Student: How does a nanobody grip a site that mixes bulky tryptophans and a partly nonpolar helix face with acidic side chains and backbone groups that want hydrogen bonds? The target is a HicB-like antitoxin domain protein.

Target sequence: MRYQVKLKKTEEGYAVWCPTWPGCWSQGDTEEEALENIKDAIQAYLETLEELNQDAESYYVEVG

Starting nanobody: QVQLVESGGGLVQAGGSLRLSCAASGNILDNKDYGWYRQTPGSQRELVATIQYFAYIGAGNTNYVDSVKGRFTISGDNAKNTVYLQMSSLKPEDTAVYYCNLKTFDIETITLSSYWGQGTQVTVSS

Predicted starting complex, target first:
């Protein structure tokens, strides 16, 4: 599964986040570390969303 | 603006337990990553455990260094901006100063911030 992420070098290290889900973020001391860490954050984020939504009914809508 | 205060360190015999606390105060962002680090004299600080909170969904994602897996548990009371490190089955090699770290991410300004506490000594005697 491919996910788009954005990355920015800061004085505190590299910040990395998902533009689709801004609460899904990570960081690292290097670009490679940040990109690796966001994979774990994405997995945890999606698992948490699944758990939060498991008791609600699913509906489908078309946009546009 | 953000301050971290660790507590709960002390002297304990090998095999014993301690619970560290880190209270964060100030303007704490919802996108936050708490970490416990430890340091012995002459060495770099090493990561022990992290708990990451995602804005709006609240649940923490935890990670541990291999040497503490199964013995240490990081947890948090996010409403109080407090994290804990429950240390069990302590070994003399766990002796160190333990530091709390908080990293926050502000998506509106794309800003990463990092804050450190002053540390709490943990000493494990054999």
């Amino acid at each position: 599964m491919r996910y788009q992420v954005k990355l920015k070098k800061t004085e505190e290290g590299y910040a990395v986040w998902c533009p689709t889900w801004p609460g899904c973020w990570s960081q690292g001391d290097t670009e490679e570390e940040a990109l690796e860490n966001i994979k774990d954050a994405i997995q945890a984020y999606l698992e948490t969303l699944e758990e939060l939504n498991q008791d609600a009914e699913s509906y489908y809508v078309e946009v546009g | 603006q953000v301050q971290l205060v660790e507590s709960g360190g002390g002297l304990v015999q090998a095999g014993g337990s301690l619970r560290l606390s880190c209270a964060a105060s100030g303007n704490i962002l919802d996108n936050k990553d708490y970490g416990w680090y430890r340091q012995t004299p002459g060495s770099q600080r090493e990561l022990v455990a992290t708990i990451q909170y995602f804005a709006y969904i609240g649940a923490g994602n935890t990670n541990y260094v291999d040497s503490v897996k199964g013995r240490f548990t990081i947890s948090g009371d996010n409403a109080k901006n407090t994290v804990y490190l429950q240390m069990s089955s302590l070994k003399p090699e766990d002796t160190a100063v333990y530091y709390c770290n908080l990293k926050t991410f502000d998506i509106e300004t794309i800003t990463l911030s990092s804050y450190w506490g002053q540390g709490t000594q943990v000493t494990v005697s054999s």

Tutor: It has to cover the greasy parts without stranding the polar ones. Every effect here rests on how a predicted interface is rated, so structures and outcomes alike are computed, not measured. Numbering runs sequentially along each chain, with no antibody scheme. Substitutions are always in the binder, and each variant is compared with the parent, the best design so far.

Student: F54 in CDR2 rests against target G23, A41, A44 and Y45, and L112 in CDR3 against target E12, G13 and Q27. Gain, loss or no change from F54D with L112Y?

Tutor: A large predicted loss. No reliable pose emerges, so the new contacts are unknown. Burying a carboxylate against the nonpolar helix face is probably costly, but either substitution could be responsible.

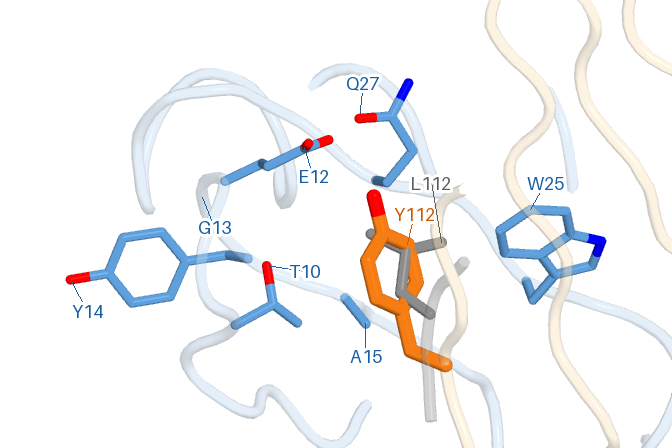
L112Y near target E12, G13 and Q27, with the old side chain gray, the new one orange and target residues blue. Each close-up shows one of several predicted models, with close polar atoms joined by dashes; only those that persist from model to model count as bonds in the text.

Student: I57 in CDR2 lies along the target helix at Y45, T48 and L52. Is binding preserved in the I57F variant?

Tutor: Yes, essentially preserved in the prediction. The ring keeps those contacts and adds target L49, while binder A59 loses its packing against T48. The two may cancel, and I57 stays.

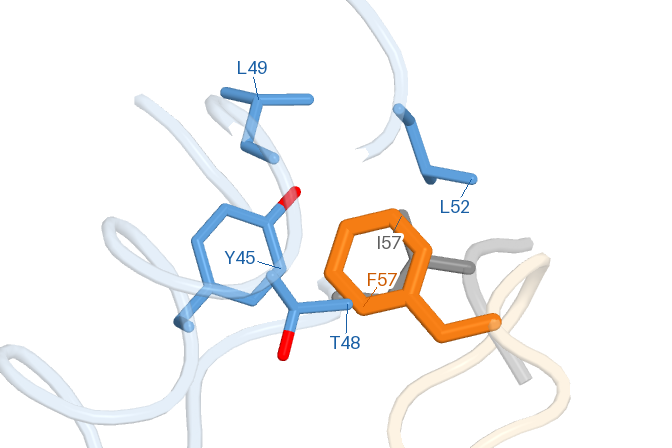
I57F beside target Y45, T48, L49 and L52.

Student: How's binding affected by F54K with K103H? F54 sits on the target helix, and K103 in CDR3 touches target Q27.

Tutor: Negatively, as modelled. The binder has no dependable placement. Lysine probably suits that nonpolar patch poorly, though its effect can't be separated from the histidine's.

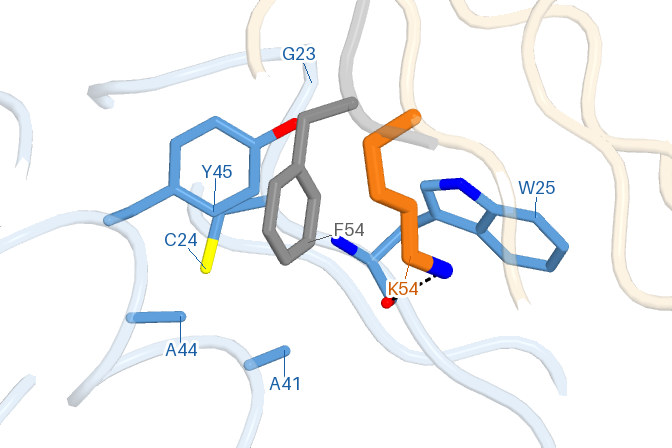
F54K among target G23, A41, A44 and Y45.

Student: I only have budget for variants that improve binding. A59 in CDR2 touches target T48. Does A59T qualify?

Tutor: It doesn't; predicted binding is flat. Threonine only grazes T48, so its extra bulk and hydroxyl seem to find little use.

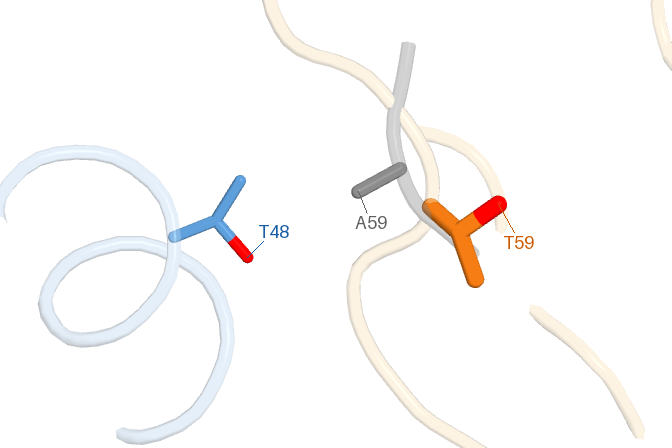
A59T next to target T48.

Student: L112 covers target E12, G13 and Q27. Does L112S make this binder stickier?

Tutor: No, it's predicted to be less sticky, and the pose becomes uncertain. A small polar serine probably can't cover the target's loop and adjoining strand as leucine does.

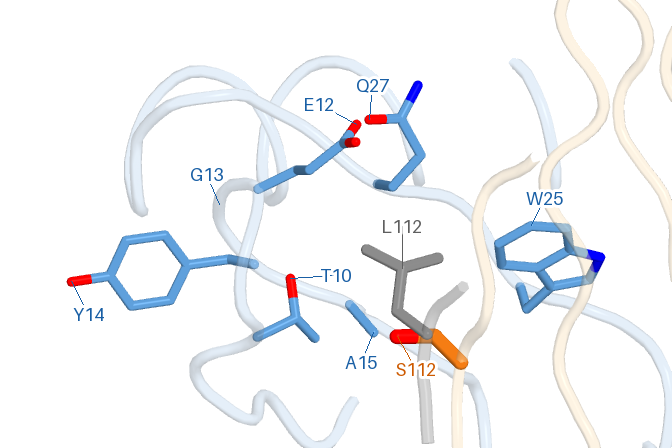
L112S near target E12, G13 and Q27.

Student: Does F54L alone, replacing the ring on target G23, A41, A44 and Y45, raise, lower or preserve binding?

Tutor: It lowers predicted binding and leaves no trustworthy pose. Leucine is nonpolar too, so this patch apparently needs phenylalanine's size or flat shape as well.

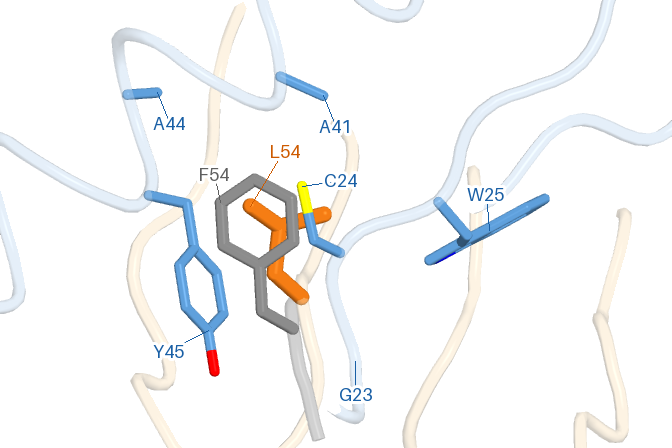
F54L among target G23, A41, A44 and Y45.

Student: K103 leans on target Q27. Gain, loss or no change from K103R?

Tutor: No real change is predicted. Arginine keeps that contact, hydrogen-bonds to Q27 and forms a salt bridge with target D29. The cost of shedding water may offset those bonds, and K103 stays.

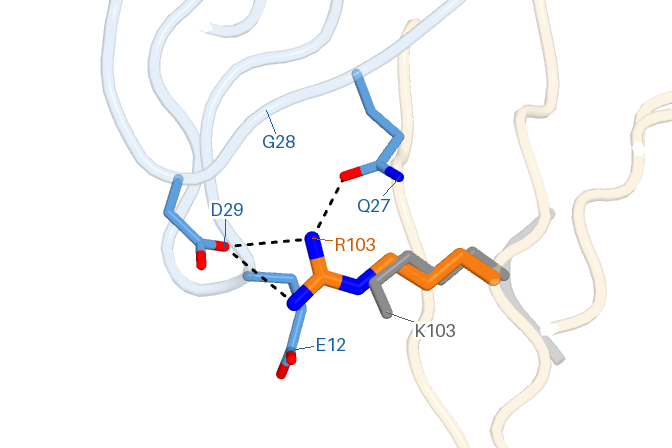
K103R with target E12, Q27 and D29.

Student: S113 in CDR3 just brushes target E12. Is binding preserved with S113P?

Tutor: Yes, it's expected to be about the same. Proline also only brushes E12. Binder L112 adds contacts with target A15 and W25, apparently to little benefit, so the starting design remains the parent.

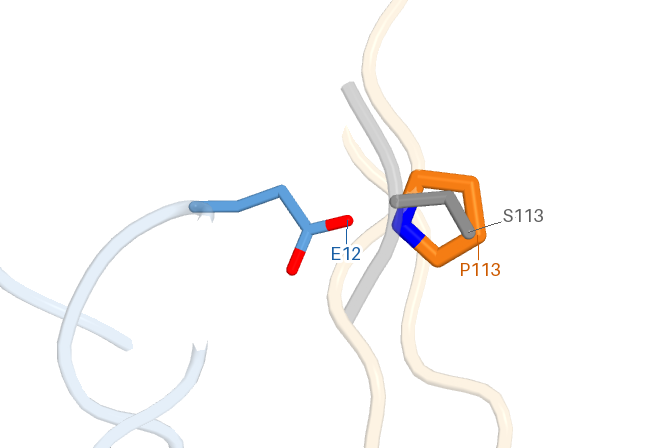
S113P beside target E12.

Student: D33 in CDR1 touches target W25, and Q52 in CDR2 hydrogen-bonds to that residue's backbone. How's binding affected by D33Y with Q52N?

Tutor: Positively, in the prediction, and this variant becomes the parent. Y33 lies against target W25 and Q27, while N52 keeps the backbone bond and adds another hydrogen bond to W25. The backbone of binder Y53 also bonds to W25, and L112 trades Q27 for W25. Enclosing that tryptophan more fully probably helps, but neither substitution can claim the credit alone.

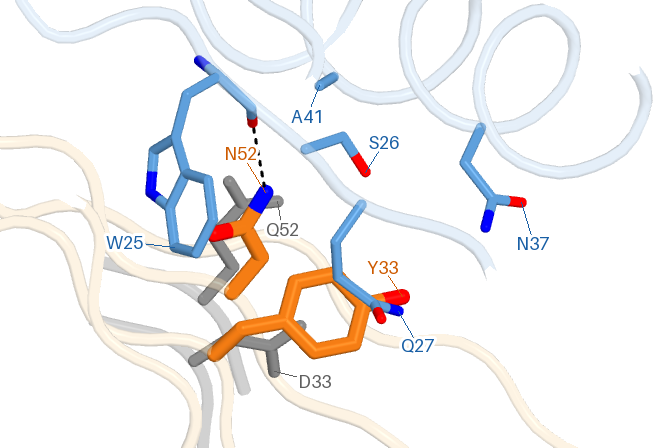
D33Y and Q52N around target W25, S26 and Q27.

Student: K32 in CDR1 hardly reaches target W25. Does K32F qualify for my budget?

Tutor: It doesn't; predicted binding goes down sharply. Phenylalanine finds no lasting target contact. The added hydrogen bonds from N52 and Y53 to target W25 disappear, and F54 leaves target G23. I infer that the ring disturbs how the binder's loops sit.

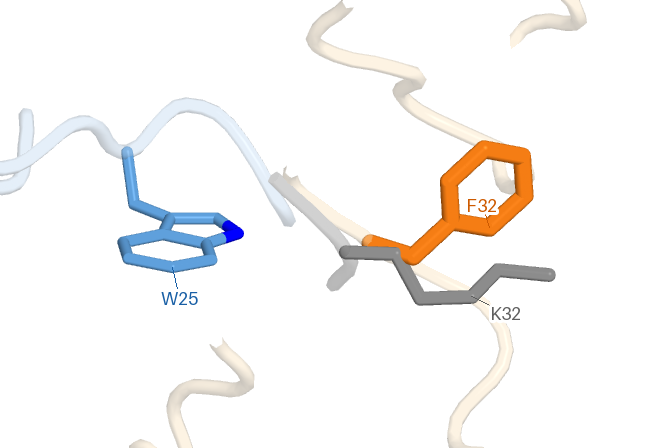
K32F near target W25.

Student: N31 in CDR1 rests on target W25, and Y53 in CDR2 bonds to it through its own backbone. Does N31V with Y53M make the binder stickier?

Tutor: No, far less sticky by prediction. Without a credible pose, contacts can't explain it. Branched valine or the missing tyrosine ring might reshape the loops around W25.

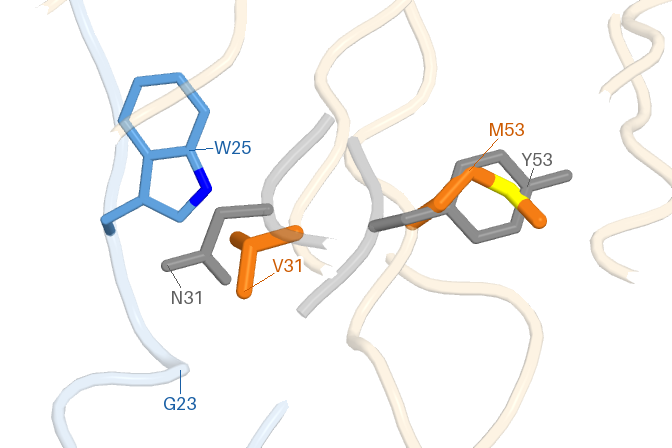
N31V and Y53M with target G23 and W25.

Student: N52 hydrogen-bonds to target W25, backbone included. Tell me whether N52T raises, lowers or preserves binding.

Tutor: It lowers modelled binding. Threonine touches W25 without those bonds, probably because it lacks the amide's reach and geometry. A new salt bridge from binder K103 to target D29 doesn't make up the difference.

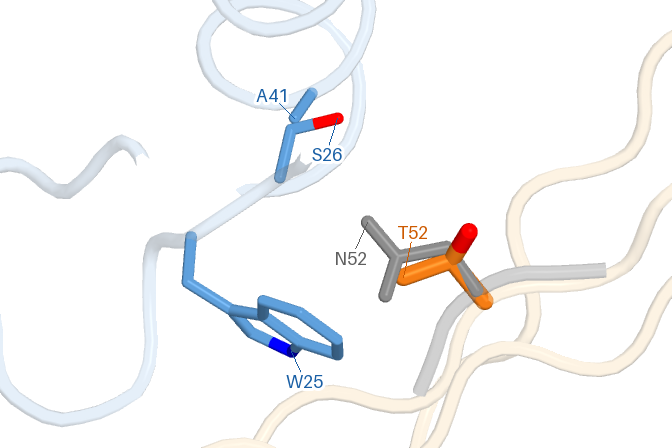
N52T near target W25, S26 and A41.

Student: Y56 in CDR2 lies over the target loop at P22 and G23. Gain, loss or no change from Y56G?

Tutor: A predicted loss. Glycine holds no consistent contact, although binder I107 now reaches target P22. Removing the ring likely sacrifices packing and may loosen CDR2.

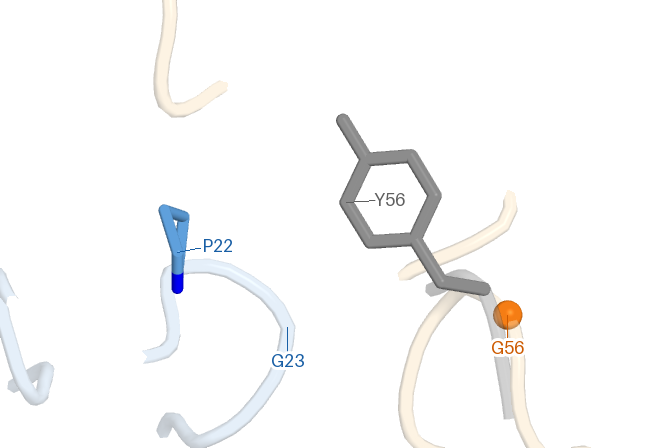
Y56G beside target P22 and G23.

Student: Is binding preserved with Y56W, which enlarges that same ring over target P22 and G23?

Tutor: No, it's predicted to be greatly reduced. Yet tryptophan touches target P22 and L49 and hydrogen-bonds to Y45 and the P22 backbone. Meanwhile, binder N52 loses a hydrogen bond to target W25. Fitting the larger ring may pull CDR2 out of position, so richer local contacts can mislead.

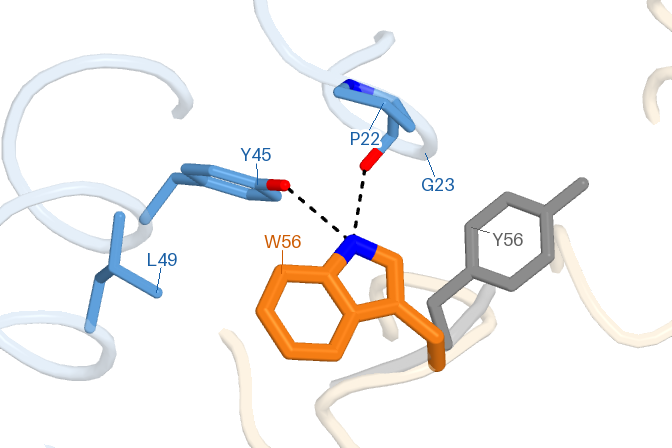
Y56W among target P22, G23, Y45 and L49.

Student: In this parent, K32 skims target W25, and F54 meets target G23, C24, A41, A44 and Y45. How's binding affected by K32L with F54Y?

Tutor: Very negatively, as computed, with no settled pose. The hydroxyl may fit poorly against the helix, or losing K32 may upset the loops. Both positions also suffer when changed alone to other residues, so either could be responsible.

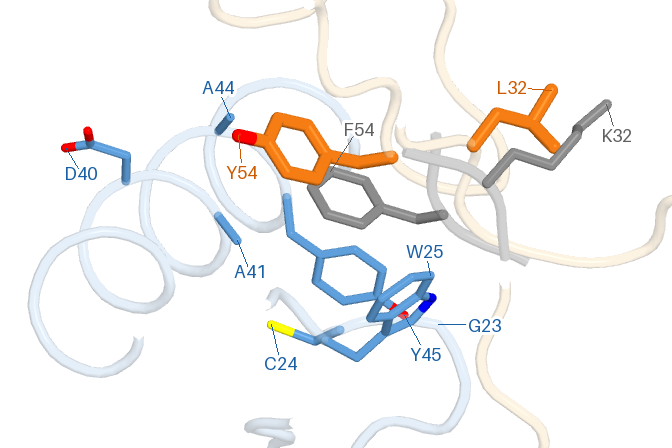
F54Y and K32L with target G23, W25, A41, A44 and Y45.

Student: Y33 covers target W25 and Q27, while T104 in CDR3 scarcely meets W25. Does Y33E with T104V earn a place in my budget?

Tutor: It doesn't; expected binding falls steeply. Glutamate still touches W25 and hydrogen-bonds to Q27, and binder N31 bonds to the target's P22 backbone. However, N52 loses its hydrogen bonds to W25, and Y56 leaves P22. The aromatic ring may help support that arrangement, though T104V could contribute too.

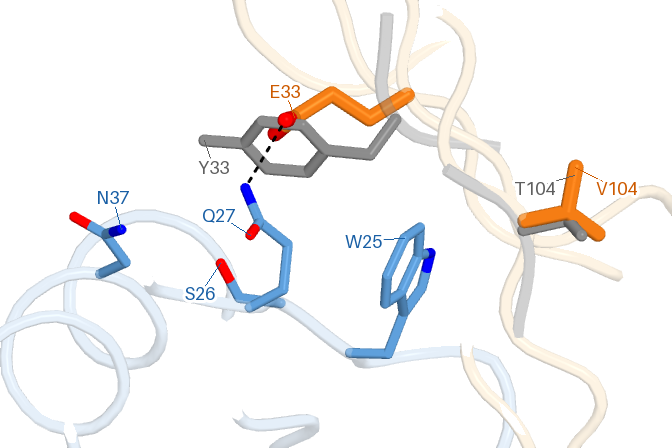
Y33E and T104V near target W25, S26 and Q27.

Student: N31 sits against target W25. Does N31M make the binder stickier?

Tutor: Yes, stickier in the prediction, so N31M joins the parent. Methionine spans target G23 and W25. F54 gives up G23, but binder A55 gains a backbone-to-backbone hydrogen bond with it, I57 reaches target L49, and K103 forms a salt bridge with target D29. A long, flexible nonpolar chain may seat the loops better, with a reach that the earlier valine lacks.

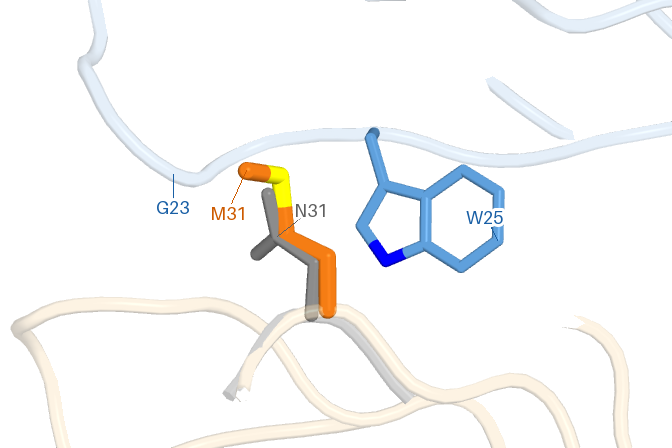
N31M beside target G23 and W25.

Student: N52 still hydrogen-bonds to target W25. Does N52M raise, lower or preserve binding?

Tutor: It lowers predicted binding a great deal. Methionine lies against target W25 and S26 but makes none of those bonds. F54 also loses target C24, and K103 loses a hydrogen bond to Q27 and its salt bridge with D29. As with threonine, packing seems a poor replacement for the amide.

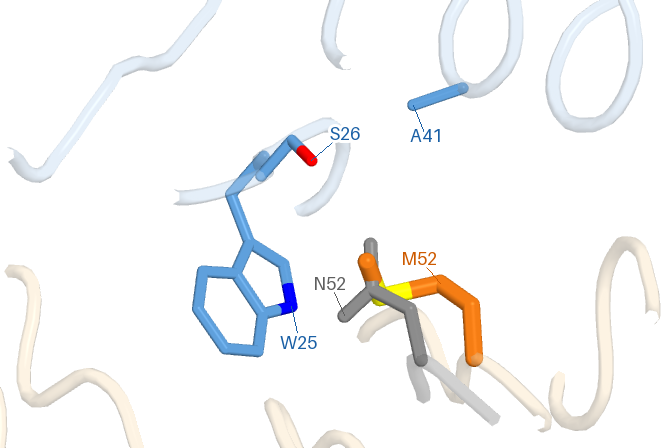
N52M near target W25, S26 and A41.

Student: Which design comes out best overall?

Tutor: The one carrying N31M, D33Y and Q52N. It is predicted to bind far better than the start, with moderate confidence in its modelled interface.

Its sequence: QVQLVESGGGLVQAGGSLRLSCAASGNILDMKYYGWYRQTPGSQRELVATINYFAYIGAGNTNYVDSVKGRFTISGDNAKNTVYLQMSSLKPEDTAVYYCNLKTFDIETITLSSYWGQGTQVTVSS

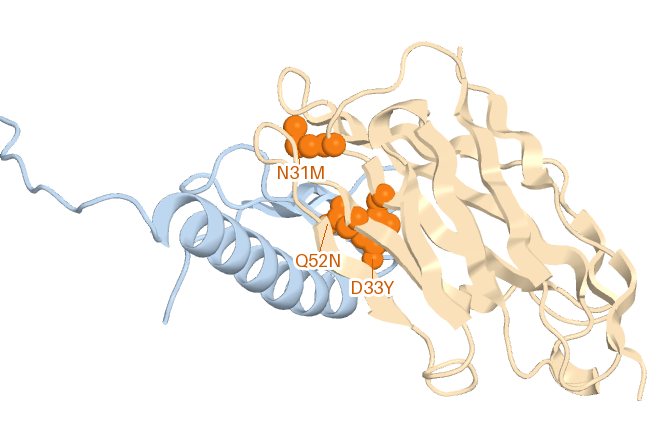
The final complex, with the target pale blue, the binder pale orange and the side chains changed by N31M, D33Y and Q52N as orange spheres.

Student: So what does this target want from a binder?

Tutor: The predictions favor surrounding target W25 with both packing and hydrogen bonds. That means a flexible nonpolar chain at binder position 31, and an aromatic ring at 33 paired with a short amide at 52. On the target helix they favor phenylalanine at 54 and accept isoleucine or phenylalanine at 57. On the target loops they favor tyrosine at 56 and leucine at 112, while lysine or arginine at 103 suits target Q27 and D29. Binder F105, I107 and I110 cover target W17, though no variant tests them.

They disfavor shrinking 54, 56 or 112, enlarging 56 to tryptophan, removing the amide at 52, and probably putting a charge at 54. They also argue against a greasy replacement for K32, little as it touches the target. Above all, avoid new contacts that come at the expense of the hydrogen bonds to target W25.